# Minibinder mutants against a gammaproteobacterial coiled coil protein

The target is a coiled coil domain-containing protein from Gammaproteobacteria.

Target sequence: MSKHEYTEKLKKQLAEWEVDIERLETKLDQASDEYKVKLDETLAELKSKRAEIKQKFDKLEDAAEEAWEDVKEGLELAWDSLKLGFLSAKSEFMDKEKD

Starting binder sequence: SLVGRAIRRARRLIRRARPITARGPASPGALQALLDNLQGFLNVVRDAKRVARADREGDPRRNARYLRELDEIRRQVRQLIARLREIEAERAGQ

Co-folded model of the target and the binder:
Amino acid sequence: MSKHEYTEKLKKQLAEWEVDIERLETKLDQASDEYKVKLDETLAELKSKRAEIKQKFDKLEDAAEEAWEDVKEGLELAWDSLKLGFLSAKSEFMDKEKD
Amino acid sequence: SLVGRAIRRARRLIRRARPITARGPASPGALQALLDNLQGFLNVVRDAKRVARADREGDPRRNARYLRELDEIRRQVRQLIARLREIEAERAGQ
């Protein structure tokens, strides 16, 4: 996969995750006081992971060819972290709704 | 599973990082990129452990195995980070 093809794929995936974050923000607006602190902390963590991915994406666009694969590897690790974070958040805040 | 895939990716990263760390990264940029990747994976280990600990529907022996593997991976990643920071300090003093 070329650098350009990879970056276009990543932009699409980032847009999808923006929708997922919006859904959690809607739940924060609706949350009882009991869940607000935990959900707010979870959202802050997910937004921080998103920011890290955007920073690594900027590095990827600027990377020299010999460094590109290392930046790509770090970006894929950040993806794994965000996916795991969403899985944890869905288990804690969403599964009770969708049983 | 997502935890299992994270473990496999981490083992591939460690296999690639060891020879680079042993000979020293070619440039300050390559050193920093490898440090950033290894530090980023400590976050993945933390998140994967949260998932494995919270998983009540999965196989408890599998999840216990995942937690042990994640702890081992974390130790190996920390060793690589420590060595790379030594190299960084040595080069900054030259």

All structures and changes in binding are computed predictions, and none is confirmed by measurement.

## p.Arg9Ala

Binder Arg9, in helix 1, forms salt bridges with target Glu76 and Asp80 and lies against Leu77 and Asp80. Alanine here is predicted to be deleterious. The model cannot place the mutant reliably, probably because a methyl group supplies neither the charge nor the reach that this acidic patch calls for.

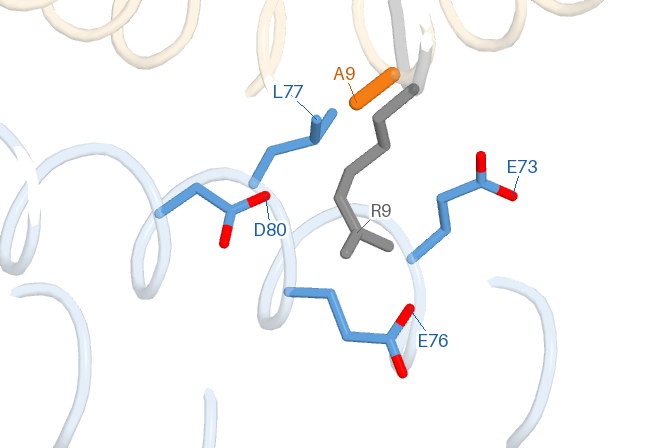
The p.Arg9Ala site with target Glu73, Glu76, Leu77 and Asp80; close-ups show the old side chain in gray, the new in orange and target residues in blue. Dashes in these pictures mark polar contacts in a single prediction; only those that persist from model to model count as bonds in the text.

## p.Asn37Val

In binder helix 2, Asn37 hydrogen-bonds to the target backbone at Asp70 and Gly74. The valine mutant is less likely to bind, by the model. No dependable complex emerges, which may reflect the loss of the hydrogen-bonding amide.

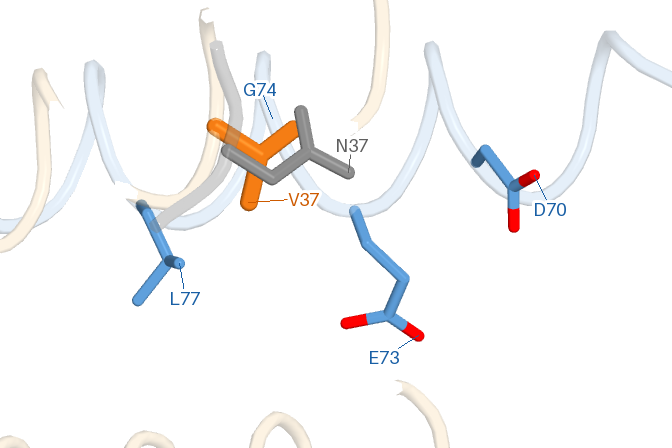
The p.Asn37Val site with target Asp70, Glu73, Gly74 and Leu77.

## p.Leu13Pro

Leu13, in binder helix 1, only grazes target Glu73 and Leu77. Proline is predicted to be damaging, and the binding mode becomes uncertain. Proline lacks the backbone NH that a helix uses for hydrogen bonding, so distortion is a likelier cause than the loss of such light contacts.

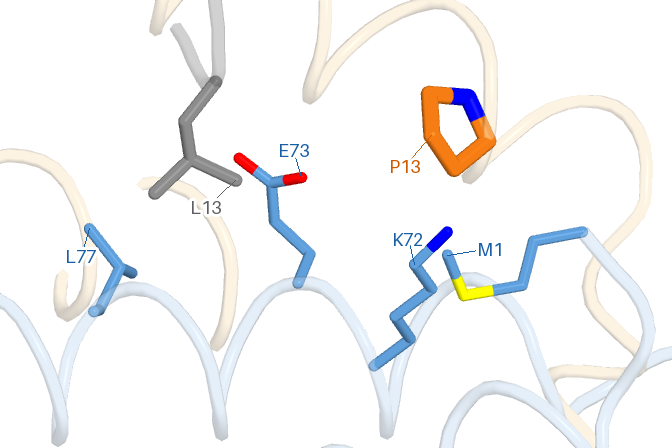
The p.Leu13Pro mutant laid onto the parent's pose, with target Met1, Lys72, Glu73 and Leu77.

## p.Val44Ala

Binder Val44, in helix 2, rests against target Leu77 and Ser81. Trimming it to alanine is predicted to be deleterious. The mutant has no well-defined placement, suggesting that valine's nonpolar bulk fills an important space between the helices.

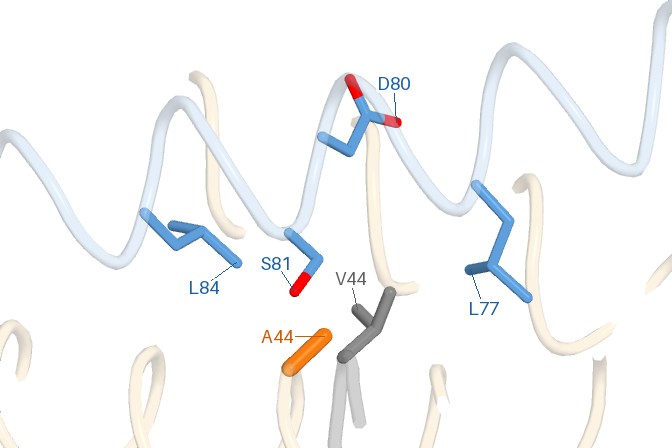
The p.Val44Ala site with target Leu77, Asp80, Ser81 and Leu84.

## p.Arg9Ile

Isoleucine replaces the binder arginine that pairs with target Glu76 and Asp80 and covers Leu77. By the model, binding becomes less likely. As with alanine, no trustworthy pose results, so a larger hydrophobic group apparently cannot stand in for arginine's length and charge.

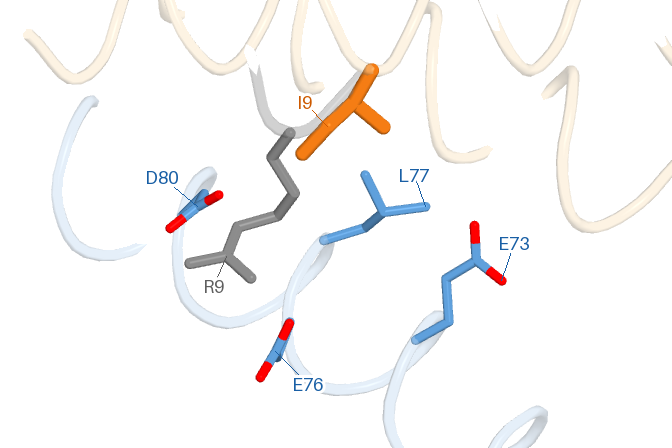
The p.Arg9Ile site with target Glu73, Glu76, Leu77 and Asp80.

## p.Ala6Val

Ala6, in binder helix 1, makes faint contact with target Asp80. Valine is predicted to be tolerated, and is not carried forward. It sits more fully against Asp80, but nonpolar contact with a charged residue probably earns little.

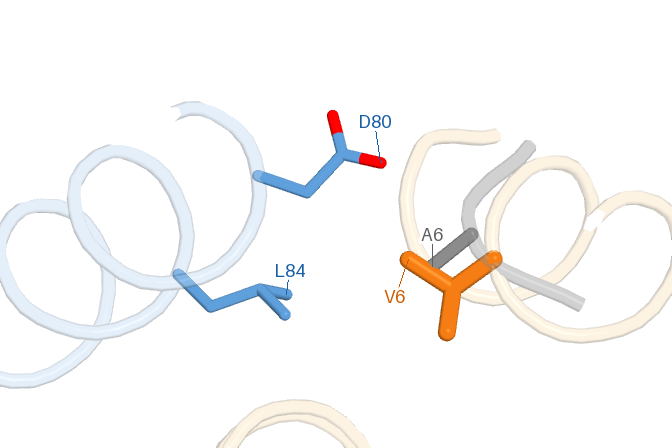
The p.Ala6Val site with target Asp80 and Leu84.

## p.Ser1Asp

Ser1, in the loop at the binder's N terminus, has no lasting contact with the target. Aspartate is predicted to be neutral and is not kept. It too finds no partner, which may explain why the added charge makes little difference.

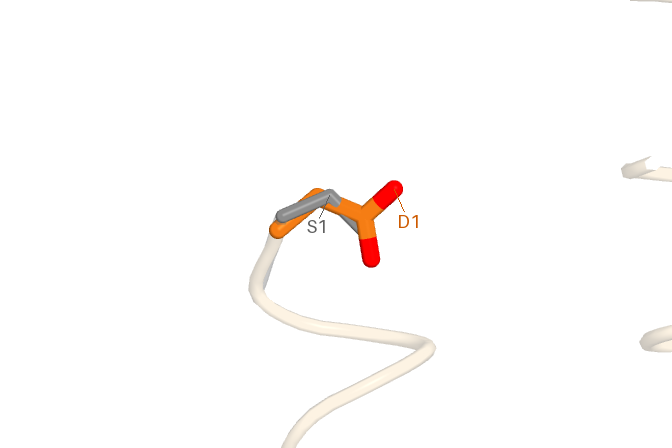
The p.Ser1Asp site, with no target residue near enough to draw.

## p.Asn37Ile

Isoleucine takes the place of binder Asn37, which bonds to the backbone of target Asp70 and Gly74. The mutation is predicted to be damaging, and the starting design remains the parent sequence. The model finds no convincing arrangement. Both valine and isoleucine are branched and nonpolar, so lost hydrogen bonds, crowding or both may be responsible.

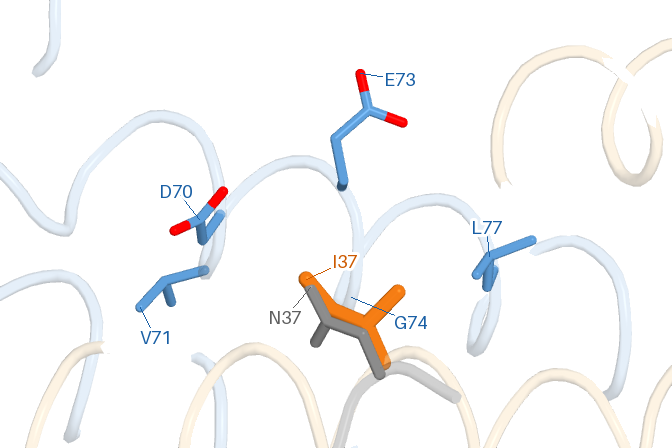
The p.Asn37Ile site with target Asp70, Val71, Glu73, Gly74 and Leu77.

## p.Arg5His

Binder Arg5, in helix 1, does not consistently reach the target. Histidine is predicted to be beneficial, and this mutant becomes the parent sequence. His5 brushes target Asp80, and binder Asn37 gains contact with target Leu77. Meanwhile, binder Leu2 loses its packing with target Leu84, and binder Asp36 its salt bridge to target Lys59. These mixed changes do not clearly explain the gain.

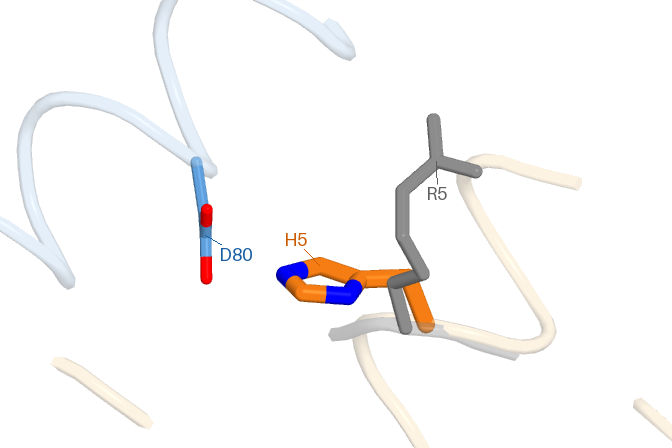
The p.Arg5His site with target Asp80.

## p.Ala33Arg

Ala33, in binder helix 2, has no stable partner on the target. With arginine here the design is far more likely to bind, by the model, and the mutation joins p.Arg5His in the parent sequence.

Arg33 lies along target Ala67 and Asp70 and forms a salt bridge with Asp70. Binder Asn37 gains a hydrogen bond to that aspartate's backbone but loses its packing with target Leu77, and binder Ala48 loses its packing with target Leu84. The benefit probably comes from a long, positive side chain reaching an acidic surface that alanine cannot.

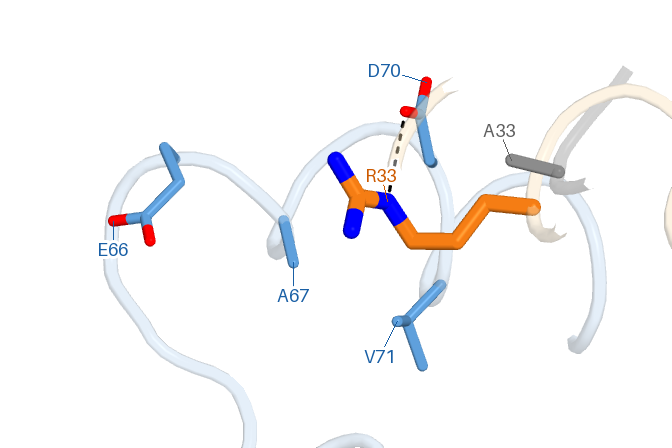
The p.Ala33Arg site with target Glu66, Ala67, Asp70 and Val71.

## p.Leu2Gln

In the current parent sequence, Leu2 of binder helix 1 nestles against target Lys83, Leu84 and Leu87. Glutamine is predicted to be tolerated but is not adopted. It retains only the Leu87 contact, suggesting that the other two contribute little.

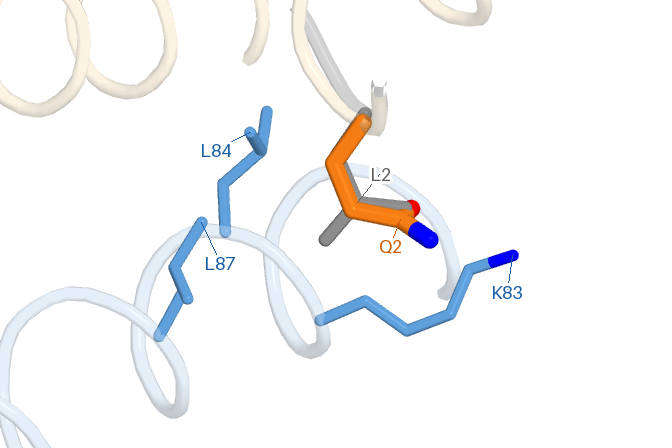
The p.Leu2Gln site with target Lys83, Leu84 and Leu87.

## p.Phe41Ala

Binder Phe41, in helix 2, presses against target Leu77. Alanine is predicted to be advantageous and enters the parent sequence. Ala41 scarcely reaches Leu77, but binder Arg9 gains packing with target Glu76, and binder Ala48 with target Leu84. Removing the bulky ring may let the helices settle together more comfortably.

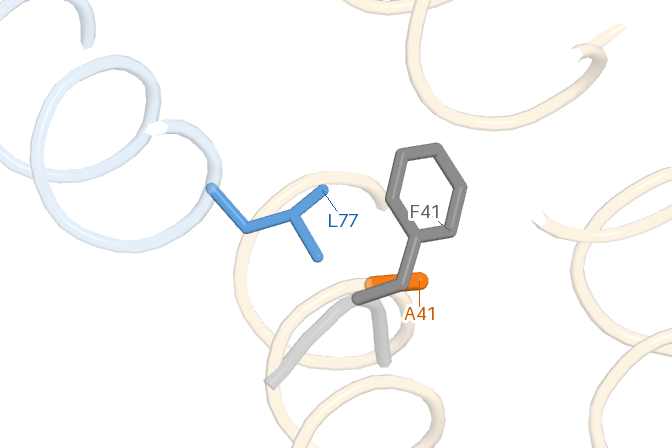
The p.Phe41Ala site with target Leu77.

## p.Arg33Pro

Binder Arg33 contacts target Ala67 and pairs with Asp70. Proline is predicted to be deleterious, so arginine stays. Pro33 only skims Asp70, although binder Asn37 regains contact with target Leu77. The lost salt bridge and packing are the likely cost, perhaps compounded by strain in helix 2.

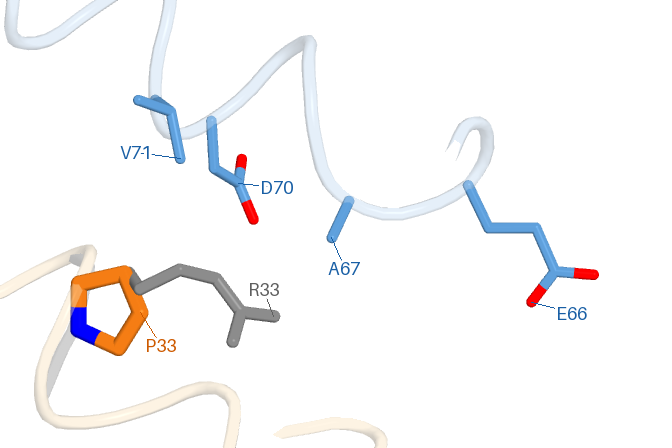
The p.Arg33Pro site with target Glu66, Ala67, Asp70 and Val71.

## p.Ala22Ile

Ala22, in binder helix 1, makes no persistent target contact. The isoleucine mutant is about as likely to bind as the parent sequence, by the model, and is set aside. Ile22 also stays off the target, so its bulk presumably goes unused. A hydrogen bond between binder Asn37 and target Glu73 disappears without evident cost.

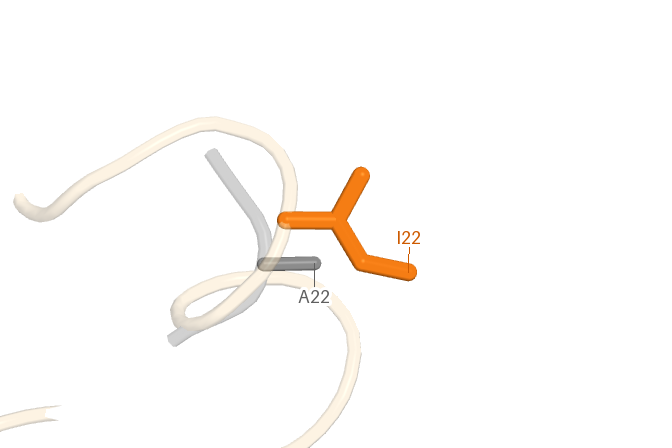
The p.Ala22Ile site, with no target residue close enough to show.

## p.Leu13Val

Binder Leu13 now leans on target Glu73. Valine is predicted to be neutral, and leucine is retained. Val13 meets both Glu73 and Leu77 of the target. Binder Arg9 gains a salt bridge to target Glu73, while binder Arg16 loses one to target Asp70. Binder Asn37 trades its hydrogen bond to target Glu73 for packing with Leu77. These changes may cancel, and the contrast with proline suggests that an intact helix matters more here than side-chain size.

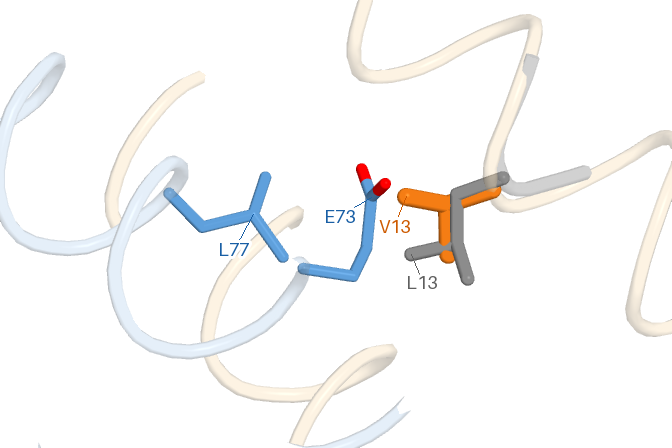
The p.Leu13Val site with target Glu73 and Leu77.

## p.Arg16Ala

Arg16, in binder helix 1, forms salt bridges with target Asp70 and Glu73. Alanine is predicted to be tolerated, and the parent sequence is unchanged. Ala16 has no regular target contact, binder Arg9 loses packing with target Asp80, and binder Asn37 loses its bond to target Glu73. The contacts do not explain this tolerance, which is a reminder that modelled salt bridges differ in importance.

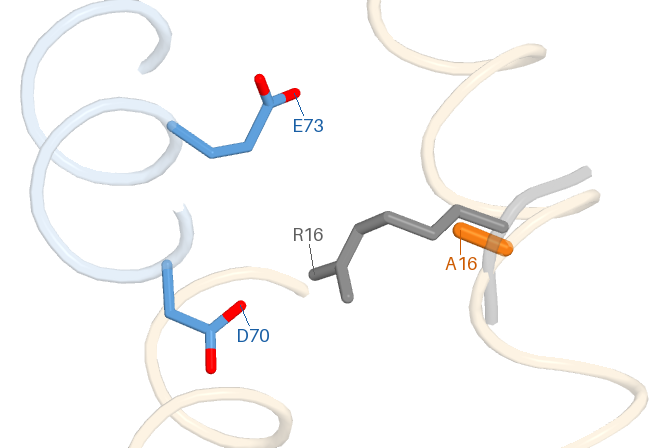
The p.Arg16Ala site with target Asp70 and Glu73.

## p.Arg5His + p.Ala33Arg + p.Phe41Ala

The best design overall carries these three mutations. By the model, it is far more likely to bind than the starting design, and its interface is predicted with confidence.

Final binder sequence: SLVGHAIRRARRLIRRARPITARGPASPGALQRLLDNLQGALNVVRDAKRVARADREGDPRRNARYLRELDEIRRQVRQLIARLREIEAERAGQ

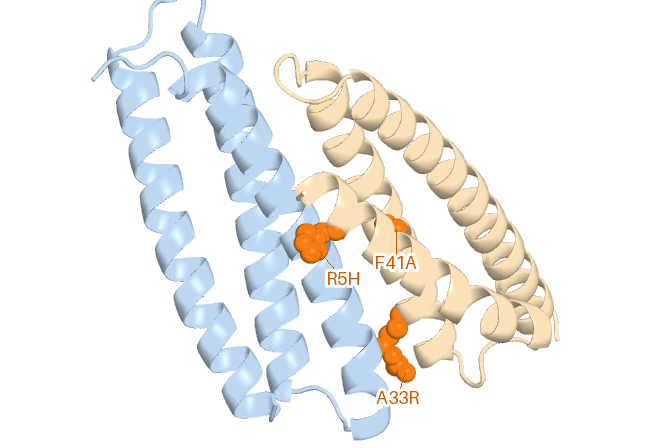
The whole final complex, with the target in pale blue, the binder in pale orange and the side chains that differ from the start as orange spheres.

## What the target wants from a binder

The predictions favor long, positive side chains at particular points along the target's acidic face: binder Arg9 against target Glu76 and Asp80, and binder Arg33 against target Asp70. They also favor a hydrogen-bonding asparagine at binder position 37 and valine's nonpolar bulk at 44, over target Leu77 and Ser81. Small alanine is preferred to phenylalanine at binder position 41, and histidine to arginine at 5, the latter for unclear reasons.

In the final model, binder Asp47 pairs with target Lys49, binder Arg50 pairs with target Glu45, and binder Ala48 and Val51 cover target Leu84, though no mutant tests these positions. Binder positions 1, 2, 6, 16 and 22 accept the substitutions tried, and 13 accepts valine.

The predictions argue against proline at binder helix positions 13 and 33, alanine or isoleucine at 9, valine or isoleucine at 37, and shrinking Val44 to alanine.